# Mutational analysis of an antibody Fv designed against a phage gp6-like connector protein

The target was a phage gp6-like head-tail connector protein from Bacillales.

Target sequence (residues cited without a prefix): MNSDIITDELLEEFKDRMKISHSAEDESLKKLLFESYEELQDMCGEFSLETSVTGKGLVMERSRYVYNDATEFFEANFKTALMRLGFKNYLATRGISDGGEEV

Starting Fv (heavy chain H: and light chain L:, each numbered sequentially): VH: EVQLVESGGGLVQPGGSLRLSCAASGYSISSKAMNWVRQAPGKGLEWVGRILTLFGPAQYSGKFKGRFTISADTSKNTAYLQMNSLRAEDTAVYYCARLGYSSSLYHNVWGQGTLVTVSS VL: DIQMTQSPSSLSASVGDRVTITCRSSQSLLFSSNLNYLEWYQQKPGKAPKLLIYKASNLQSGVPSRFSGSGSGTDFTLTISSLQPEDFATYYCFQRKSSPWTFGQGTKVEIK

The predicted pose of the binder on its target:
């Protein structure tokens, strides 16, 4: 597993969102974040956690839903954001509009 | 168990059309990517394209643009490859594949392939 | 399009040999820091391809540890540390950095 993609900074941001103040789950949380990243690329196409603000946010939201055993609700609740990410990623593969960062 | 099964291959004359099906089981294709890859006899692998079922538009290798259409029917858990204006060079085994990014075996799954022969 | 060139096109080796296959891309496959969208597949005659290595160096679940991947940017290597009889196959590299996604031409490994 390539855990270097999930930075300590992203993990801490996620823990803050989750209100987790301990480090007992850090390795499993990194694994969860990485699995969310992989699943979102399967849903929405490829994106960089370094440059995609929307993609990073959705990685954390999916991870929050999975952590709280609510995975089945994530897709419906974030449908519009997921479709927007998919469209942006699709445009990047066509070349002309792939130079912009997400808002 | 995740499985993909292609069907619809066969013999077709040049200029003809054929629709391949990829029936998935053990998972829902909804909101997942589905890929088509082909291999001419004795030759290497060639990516044809994919559809992201959440988003809708398919992406294609430029070689197939305008002749091939990838679609999905999530209610039947099936993806399709519509091939038109077939040429002898389209003779190949056609695979559908889930080419996910996870280390899980469930996210990289190929069908056994279906043979398309374009011959007069 | 990103062209993928494998070397050698074929090789023969004995059981127990260390085998190295190289793959060169016409453009960098580095998508982000430490992330190269390069995969290695094994295909046996009459069978669908099987993923061995993803993101250049990560071993897929269920793949023997004698397989390893290395490299970054444009130059990548698949290594089989001790060739086994079941490793007779054709090996393909595959890039997923830029559409259209492309395979190398393949490397056929023959067991003596």

Every structure and every judgement of binding reported here came from computation, and none from experiment.

## 1. Mutant H:S31Q

In the starting design, which served as the first lead, H:S31 in CDR-H1 lay against target M43 and formed a hydrogen bond to E75. The mutation H:S31Q kept the position polar but lengthened its side chain.

The mutant ranked far worse than the starting design and was discarded. The Fv could no longer be placed reliably on the target, so no contacts could be assigned to the glutamine. One plausible reading is that a short hydroxyl suited the spacing to E75, whereas a longer, more flexible amide did not.

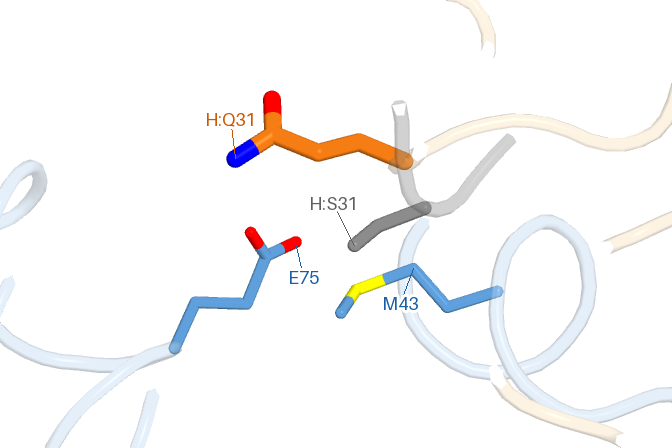
H:S31Q laid onto the earlier design's pose, with the old side chain in gray, the new one in orange, and target M43 and E75 in blue. Only one of the repeated predictions is pictured each time, with dashes for its possible hydrogen bonds; the discussion ignores those that don't recur across predictions.

## 2. Mutant H:R50M

H:R50 in CDR-H2 formed a salt bridge with target E46. Its replacement by methionine preserved a long, flexible side chain while removing the positive charge.

The predicted effect was strongly negative, and the arginine was retained. This mutant also lacked a dependable binding geometry. Since methionine cannot pair with a carboxylate, the result suggested that the charge opposite E46 helped to anchor the Fv.

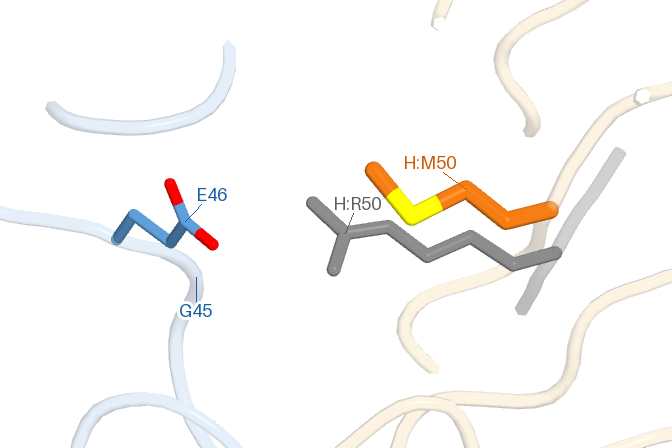
The site of H:R50M, shown with target G45 and E46.

## 3. Mutant H:A33S with H:L52F

Two mutations were made together. H:A33 in CDR-H1 shared a main-chain hydrogen bond with target D42, and H:L52 in CDR-H2 rested against C44.

The double mutant ranked better than the starting design and became the current lead. H:S33 kept the main-chain bond and added a side-chain hydrogen bond to D42. H:F52 covered both C44 and G45, and the nearby H:F55 also came into contact with C44. Glycine leaves its backbone exposed, which may have offered a good surface for a flat ring, while serine supplied a donor to an acidic residue with little added bulk. Neither mutation was tested alone, so the gain could not be divided between them.

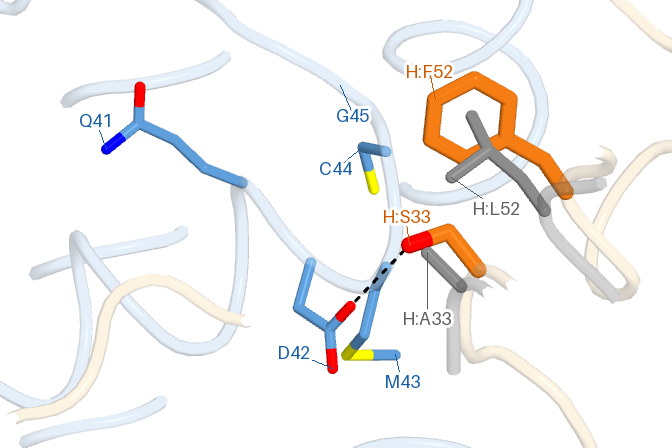
H:L52F and H:A33S beside the target segment from Q41 to G45.

## 4. Mutant H:A58M

H:A58 in CDR-H2 made only glancing contact with target Y90. The mutation H:A58M put a longer hydrophobic side chain in its place.

The ranking was essentially unchanged, and the current lead was kept. Methionine brushed Y90 just as lightly as alanine had, suggesting that its extra length found no useful target surface.

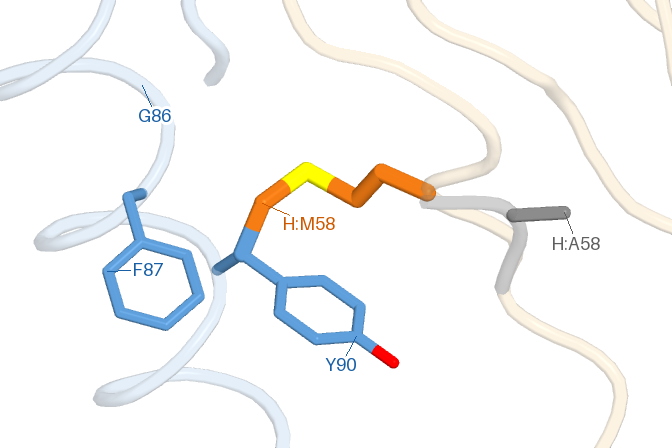
H:A58M with target G86, F87 and Y90.

## 5. Mutant H:S31L with H:L54W

In the current lead, H:S31 was hydrogen-bonded to target E75, and H:L54 in CDR-H2 sat against K79, L82 and M83. Both side chains were enlarged, to leucine and tryptophan respectively.

This combination ranked lower than the current lead and was not carried forward. H:L31 touched E75 but could not hydrogen-bond to it. H:W54 retained L82 and M83, exchanged K79 for C44, and formed a hydrogen bond to the backbone of M43. Placing a hydrocarbon against the E75 carboxylate was a likely cost, consistent with a preference for serine here, although the bulky tryptophan could also have contributed.

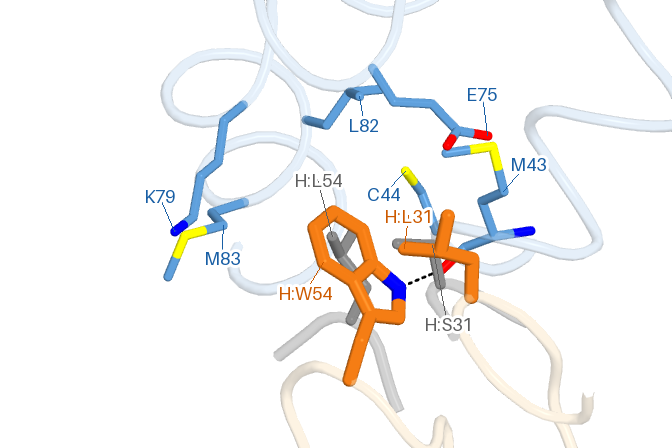
H:L54W and H:S31L among target M43, C44, E75, K79, L82 and M83.

## 6. Mutant H:F52A

The ring of H:F52 lay across target C44 and G45. The mutation H:F52A cut this side chain back to a methyl group.

Alanine ranked far below the current lead, so phenylalanine stayed. No trustworthy arrangement of the complex emerged. Because both leucine and phenylalanine had supported a defined interface, the position appeared to need substantial hydrophobic bulk against C44, though not strictly an aromatic ring.

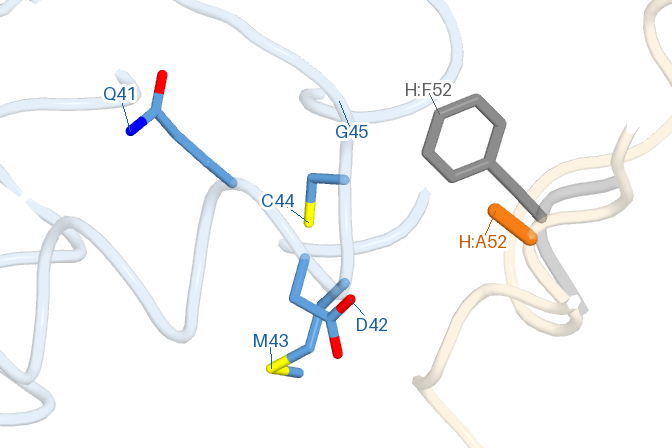
H:F52A next to target Q41, D42, M43, C44 and G45.

## 7. Mutant H:F55I with H:Y101S

This mutant replaced two aromatic residues with smaller ones. H:F55 in CDR-H2 contacted target C44, G86 and F87, while H:Y101 in CDR-H3 lay along E38, Q41 and E46 and was hydrogen-bonded to E46.

The predicted effect was negative, and neither mutation was kept. H:I55 touched M83 and G86, H:S101 reached only E38, and the Fv shifted on the target. In the new position H:K32 formed a salt bridge with E75, the backbone of L:S33 bonded to D4, and L:F31 gained I5 but lost S48. The hydrogen bond from L:Y37 to Q41 also disappeared. The new contacts apparently failed to make up for the lost ones, but the cost could not be assigned to either mutation alone.

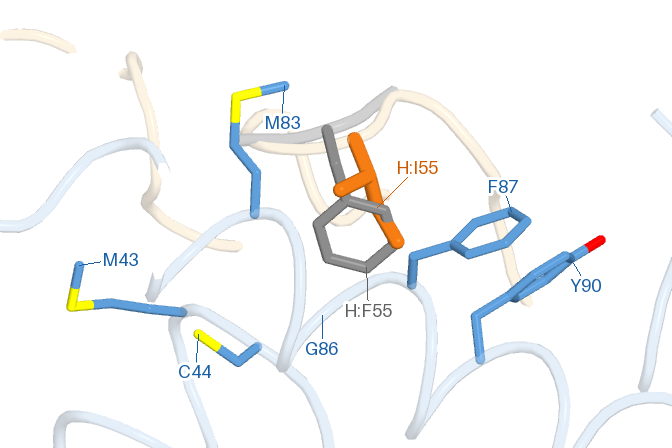
H:F55I with target M43, C44, M83, G86, F87 and Y90.

## 8. Mutant L:Y54F

The framework residue L:Y54 had no persistent contact with the target. The mutation L:Y54F removed its hydroxyl group.

The mutant ranked about level with the current lead and was not adopted. The phenylalanine grazed target F34, a contact that was probably too marginal to matter.

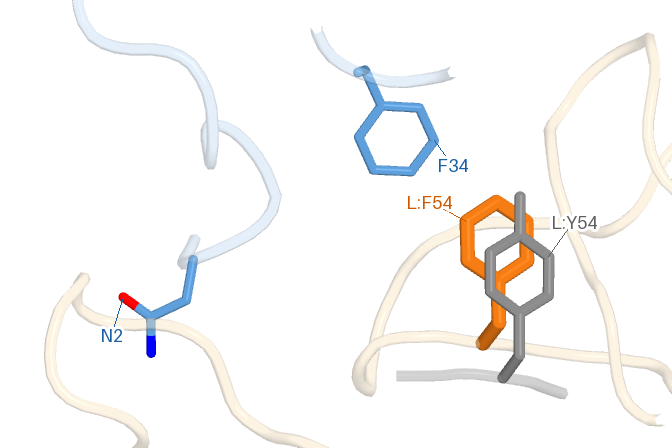
The site of L:Y54F, shown with target N2 and F34.

## 9. Mutant H:Y101L

H:Y101 was next changed on its own, to leucine. The tyrosine had contacted target E38, Q41 and E46, with a hydrogen bond to the last of these.

The predicted effect was neutral, and the current lead kept its tyrosine. H:L101 still lay against E38 and Q41, and although it lost E46, its backbone formed a hydrogen bond to D42. The ring and its bond to E46 therefore seemed replaceable when the remaining packing was preserved. Serine in mutant 7 had preserved less of that packing, but the accompanying H:F55I prevented a direct comparison.

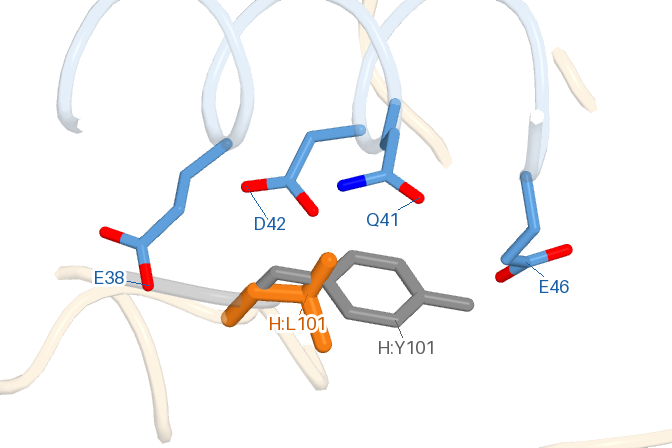
H:Y101L among target E38, Q41, D42 and E46.

## 10. Mutant H:S31F with L:Y37L

Two hydroxyl-bearing residues were exchanged for hydrophobic ones. H:S31 had been hydrogen-bonded to target E75, and L:Y37 in CDR-L1 to target Q41.

The pair ranked far worse than the current lead and was set aside. H:F31 pressed against M43, E75 and K79, whereas L:L37 made no lasting contact. H:K32 gained a salt bridge with E75, and H:L54 lost touch with K79. The loss of both hydrogen bonds probably outweighed the added packing. The two mutations were not separated, but every mutant with a larger residue in place of H:S31 had ranked lower than its lead.

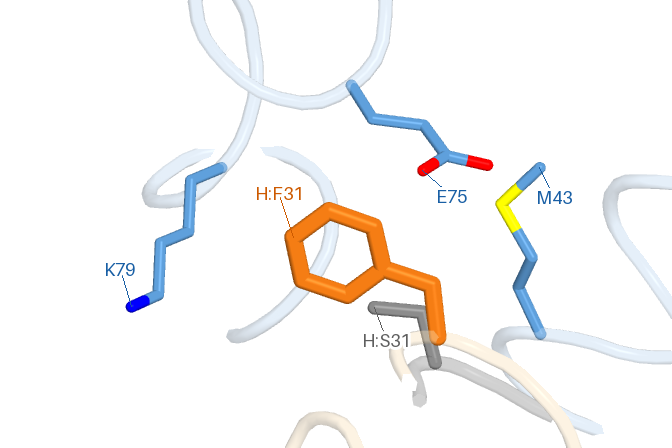
H:S31F beside target M43, E75 and K79.

## 11. Mutant H:P57N

H:P57 in CDR-H2 rested against target Y90. The mutation H:P57N replaced the rigid proline ring with a small polar amide.

The mutant ranked neither appreciably higher nor lower, leaving the current lead in place. Asparagine maintained the contact with Y90. Elsewhere, H:Q59 ceased to pack against Y90, and L:F31 traded target S48 for target Y37. The backbone constraint imposed by proline thus appeared unnecessary.

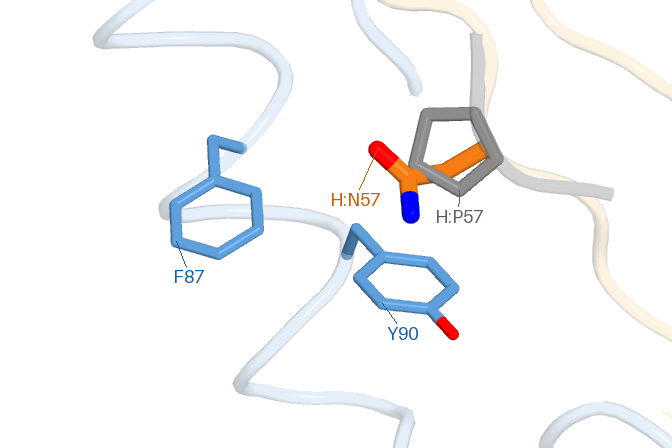
H:P57N with target F87 and Y90.

## 12. Mutant H:P57L

The same proline, still lying against target Y90 in the current lead, was changed to leucine, a branched hydrophobic residue.

Leucine ranked higher, and this mutant became the current lead. H:L57 contacted both F87 and Y90, while H:F55 gave up its own contact with F87. These two target aromatics lie about one helical turn apart and can present a continuous nonpolar surface. Since asparagine had made no difference, the gain more likely came from leucine's fit to that surface than from the removal of proline.

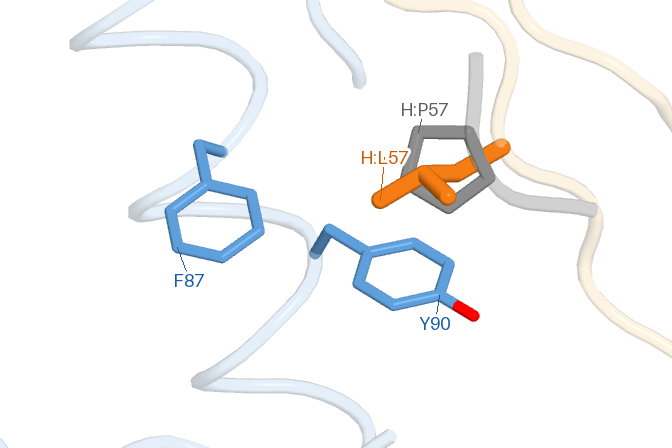
H:P57L with target F87 and Y90.

## 13. Mutant H:H107F

H:H107 in CDR-H3 had been hydrogen-bonded to target E39 in the starting design but only skimmed it in the current lead. The mutation H:H107F substituted a nonpolar ring for the imidazole.

The predicted effect was positive, and the mutation was carried forward into the current lead. H:F107 itself had no stable contact with the target, but the Fv settled into a different position. H:S31 packed against M43, and H:K32 lay against D42 and formed a salt bridge with it. In exchange, the main-chain bond between H:S33 and D42, the salt bridge from H:R98 to D42, and the packing of H:Y101 against E38 were lost. The benefit may have arisen indirectly through the shape of CDR-H3, but the contacts alone did not explain it.

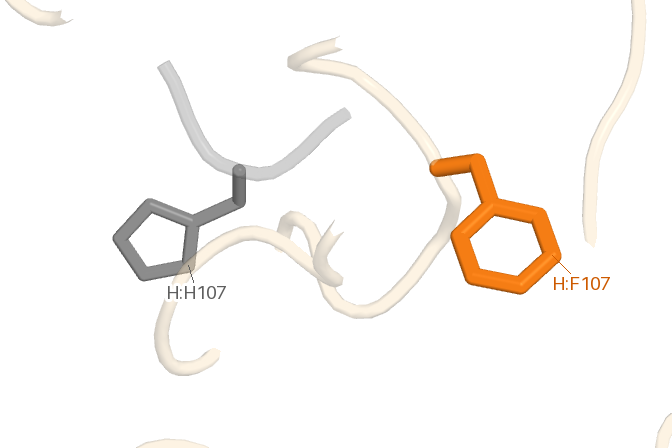
H:H107F with the old binder laid onto the new pose, and no target residue near enough to be drawn.

## 14. Mutant L:F31W

In the current lead, L:F31 in CDR-L1 sat against target I5 and Y37. The mutation L:F31W enlarged its ring to an indole.

The ranking hardly moved, and phenylalanine was retained. Tryptophan touched the same target residues, suggesting that the smaller ring already covered the useful surface.

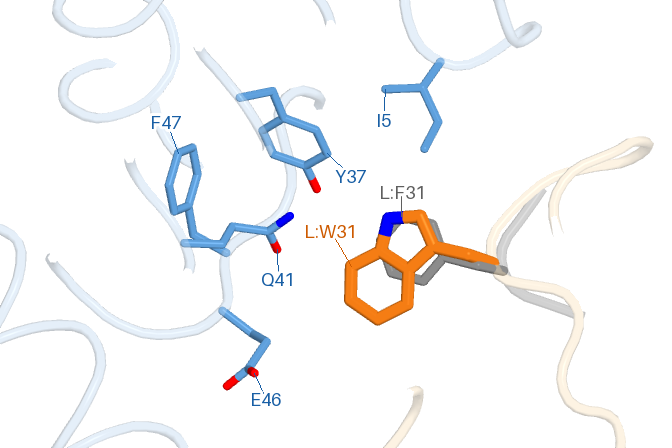
H- and L-chain Fv mutation L:F31W, shown with target I5, Y37, Q41, E46 and F47.

## 15. Mutant L:F31Y

The mutation L:F31Y added a hydroxyl group to the same ring, which lay against target I5 and Y37.

This mutant ranked on a par with the current lead and did not replace it. Tyrosine kept both contacts and added a hydrogen bond to target Y37, while L:S32 gained contact with I5 and lost its hydrogen bond to D4. The polar gain and loss may have cancelled, leaving the packing that all three aromatic residues shared.

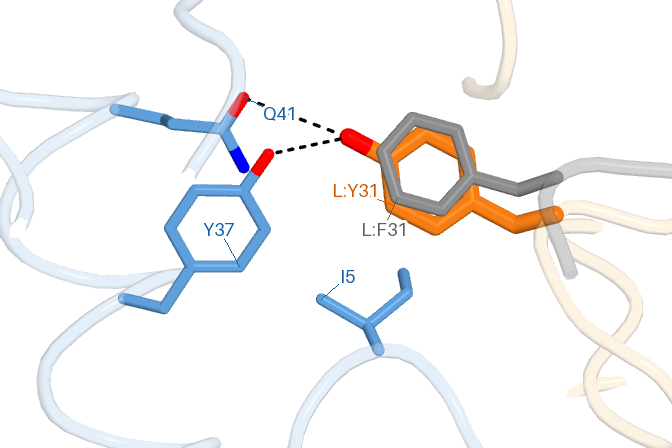
L:F31Y beside target I5, Y37 and Q41.

## The final design and the preferences of the target

The best design overall was mutant 13, which carried H:A33S, H:L52F, H:P57L and H:H107F. It ranked far better than the starting Fv, and its interface was predicted with confidence.

Final sequence: VH: EVQLVESGGGLVQPGGSLRLSCAASGYSISSKSMNWVRQAPGKGLEWVGRIFTLFGLAQYSGKFKGRFTISADTSKNTAYLQMNSLRAEDTAVYYCARLGYSSSLYFNVWGQGTLVTVSS VL: DIQMTQSPSSLSASVGDRVTITCRSSQSLLFSSNLNYLEWYQQKPGKAPKLLIYKASNLQSGVPSRFSGSGSGTDFTLTISSLQPEDFATYYCFQRKSSPWTFGQGTKVEIK

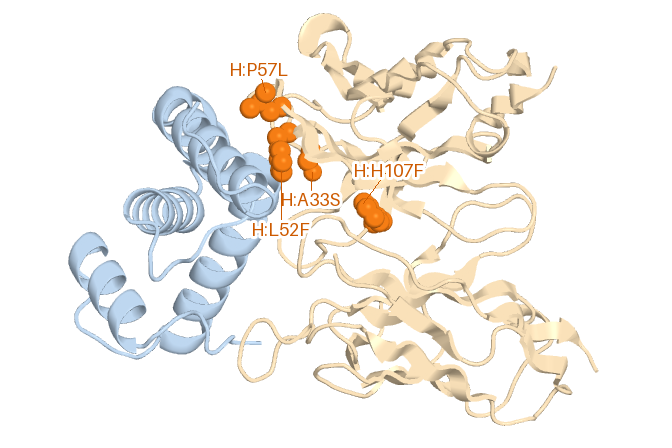
The whole final complex, with the target in pale blue, the binder in pale orange, and the side chains that differ from the start as orange spheres.

The predictions favored a hydrophobic CDR-H2 spread over target M43 to G45 and the helical face from L82 to Y90. H:F52 covered C44 and G45, H:L54 met M43, L82 and M83, H:F55 contacted C44, G86 and Y90, and H:L57 spanned F87 and Y90. The clearest evidence from single mutations was for bulk at H:52 and for leucine at H:57.

Around this patch, the favored designs met the target's acidic residues with positive charges and small hydrogen-bond donors. H:R50 paired with E46 and H:S31 with E75, and replacing either alone was very costly. H:S33 bonded to D42, while H:K32 formed salt bridges with E39 and D42, and L:K55 with E38, although neither lysine was tested by mutation. In CDR-L1, L:Y37 bonded to E38, L:S32 and L:S33 bonded to D4, and phenylalanine, tyrosine or tryptophan served about equally at L:31. Phenylalanine was preferred to histidine at H:107, apparently for indirect reasons.

The predictions argued against enlarging H:S31, neutralizing H:R50 or truncating H:F52. They also cautioned against H:L54W, H:F55I, H:Y101S and L:Y37L, with less certainty because each was tested only alongside another mutation. Extra size at H:58 or L:31, where it reached no new target residue, brought no predicted benefit.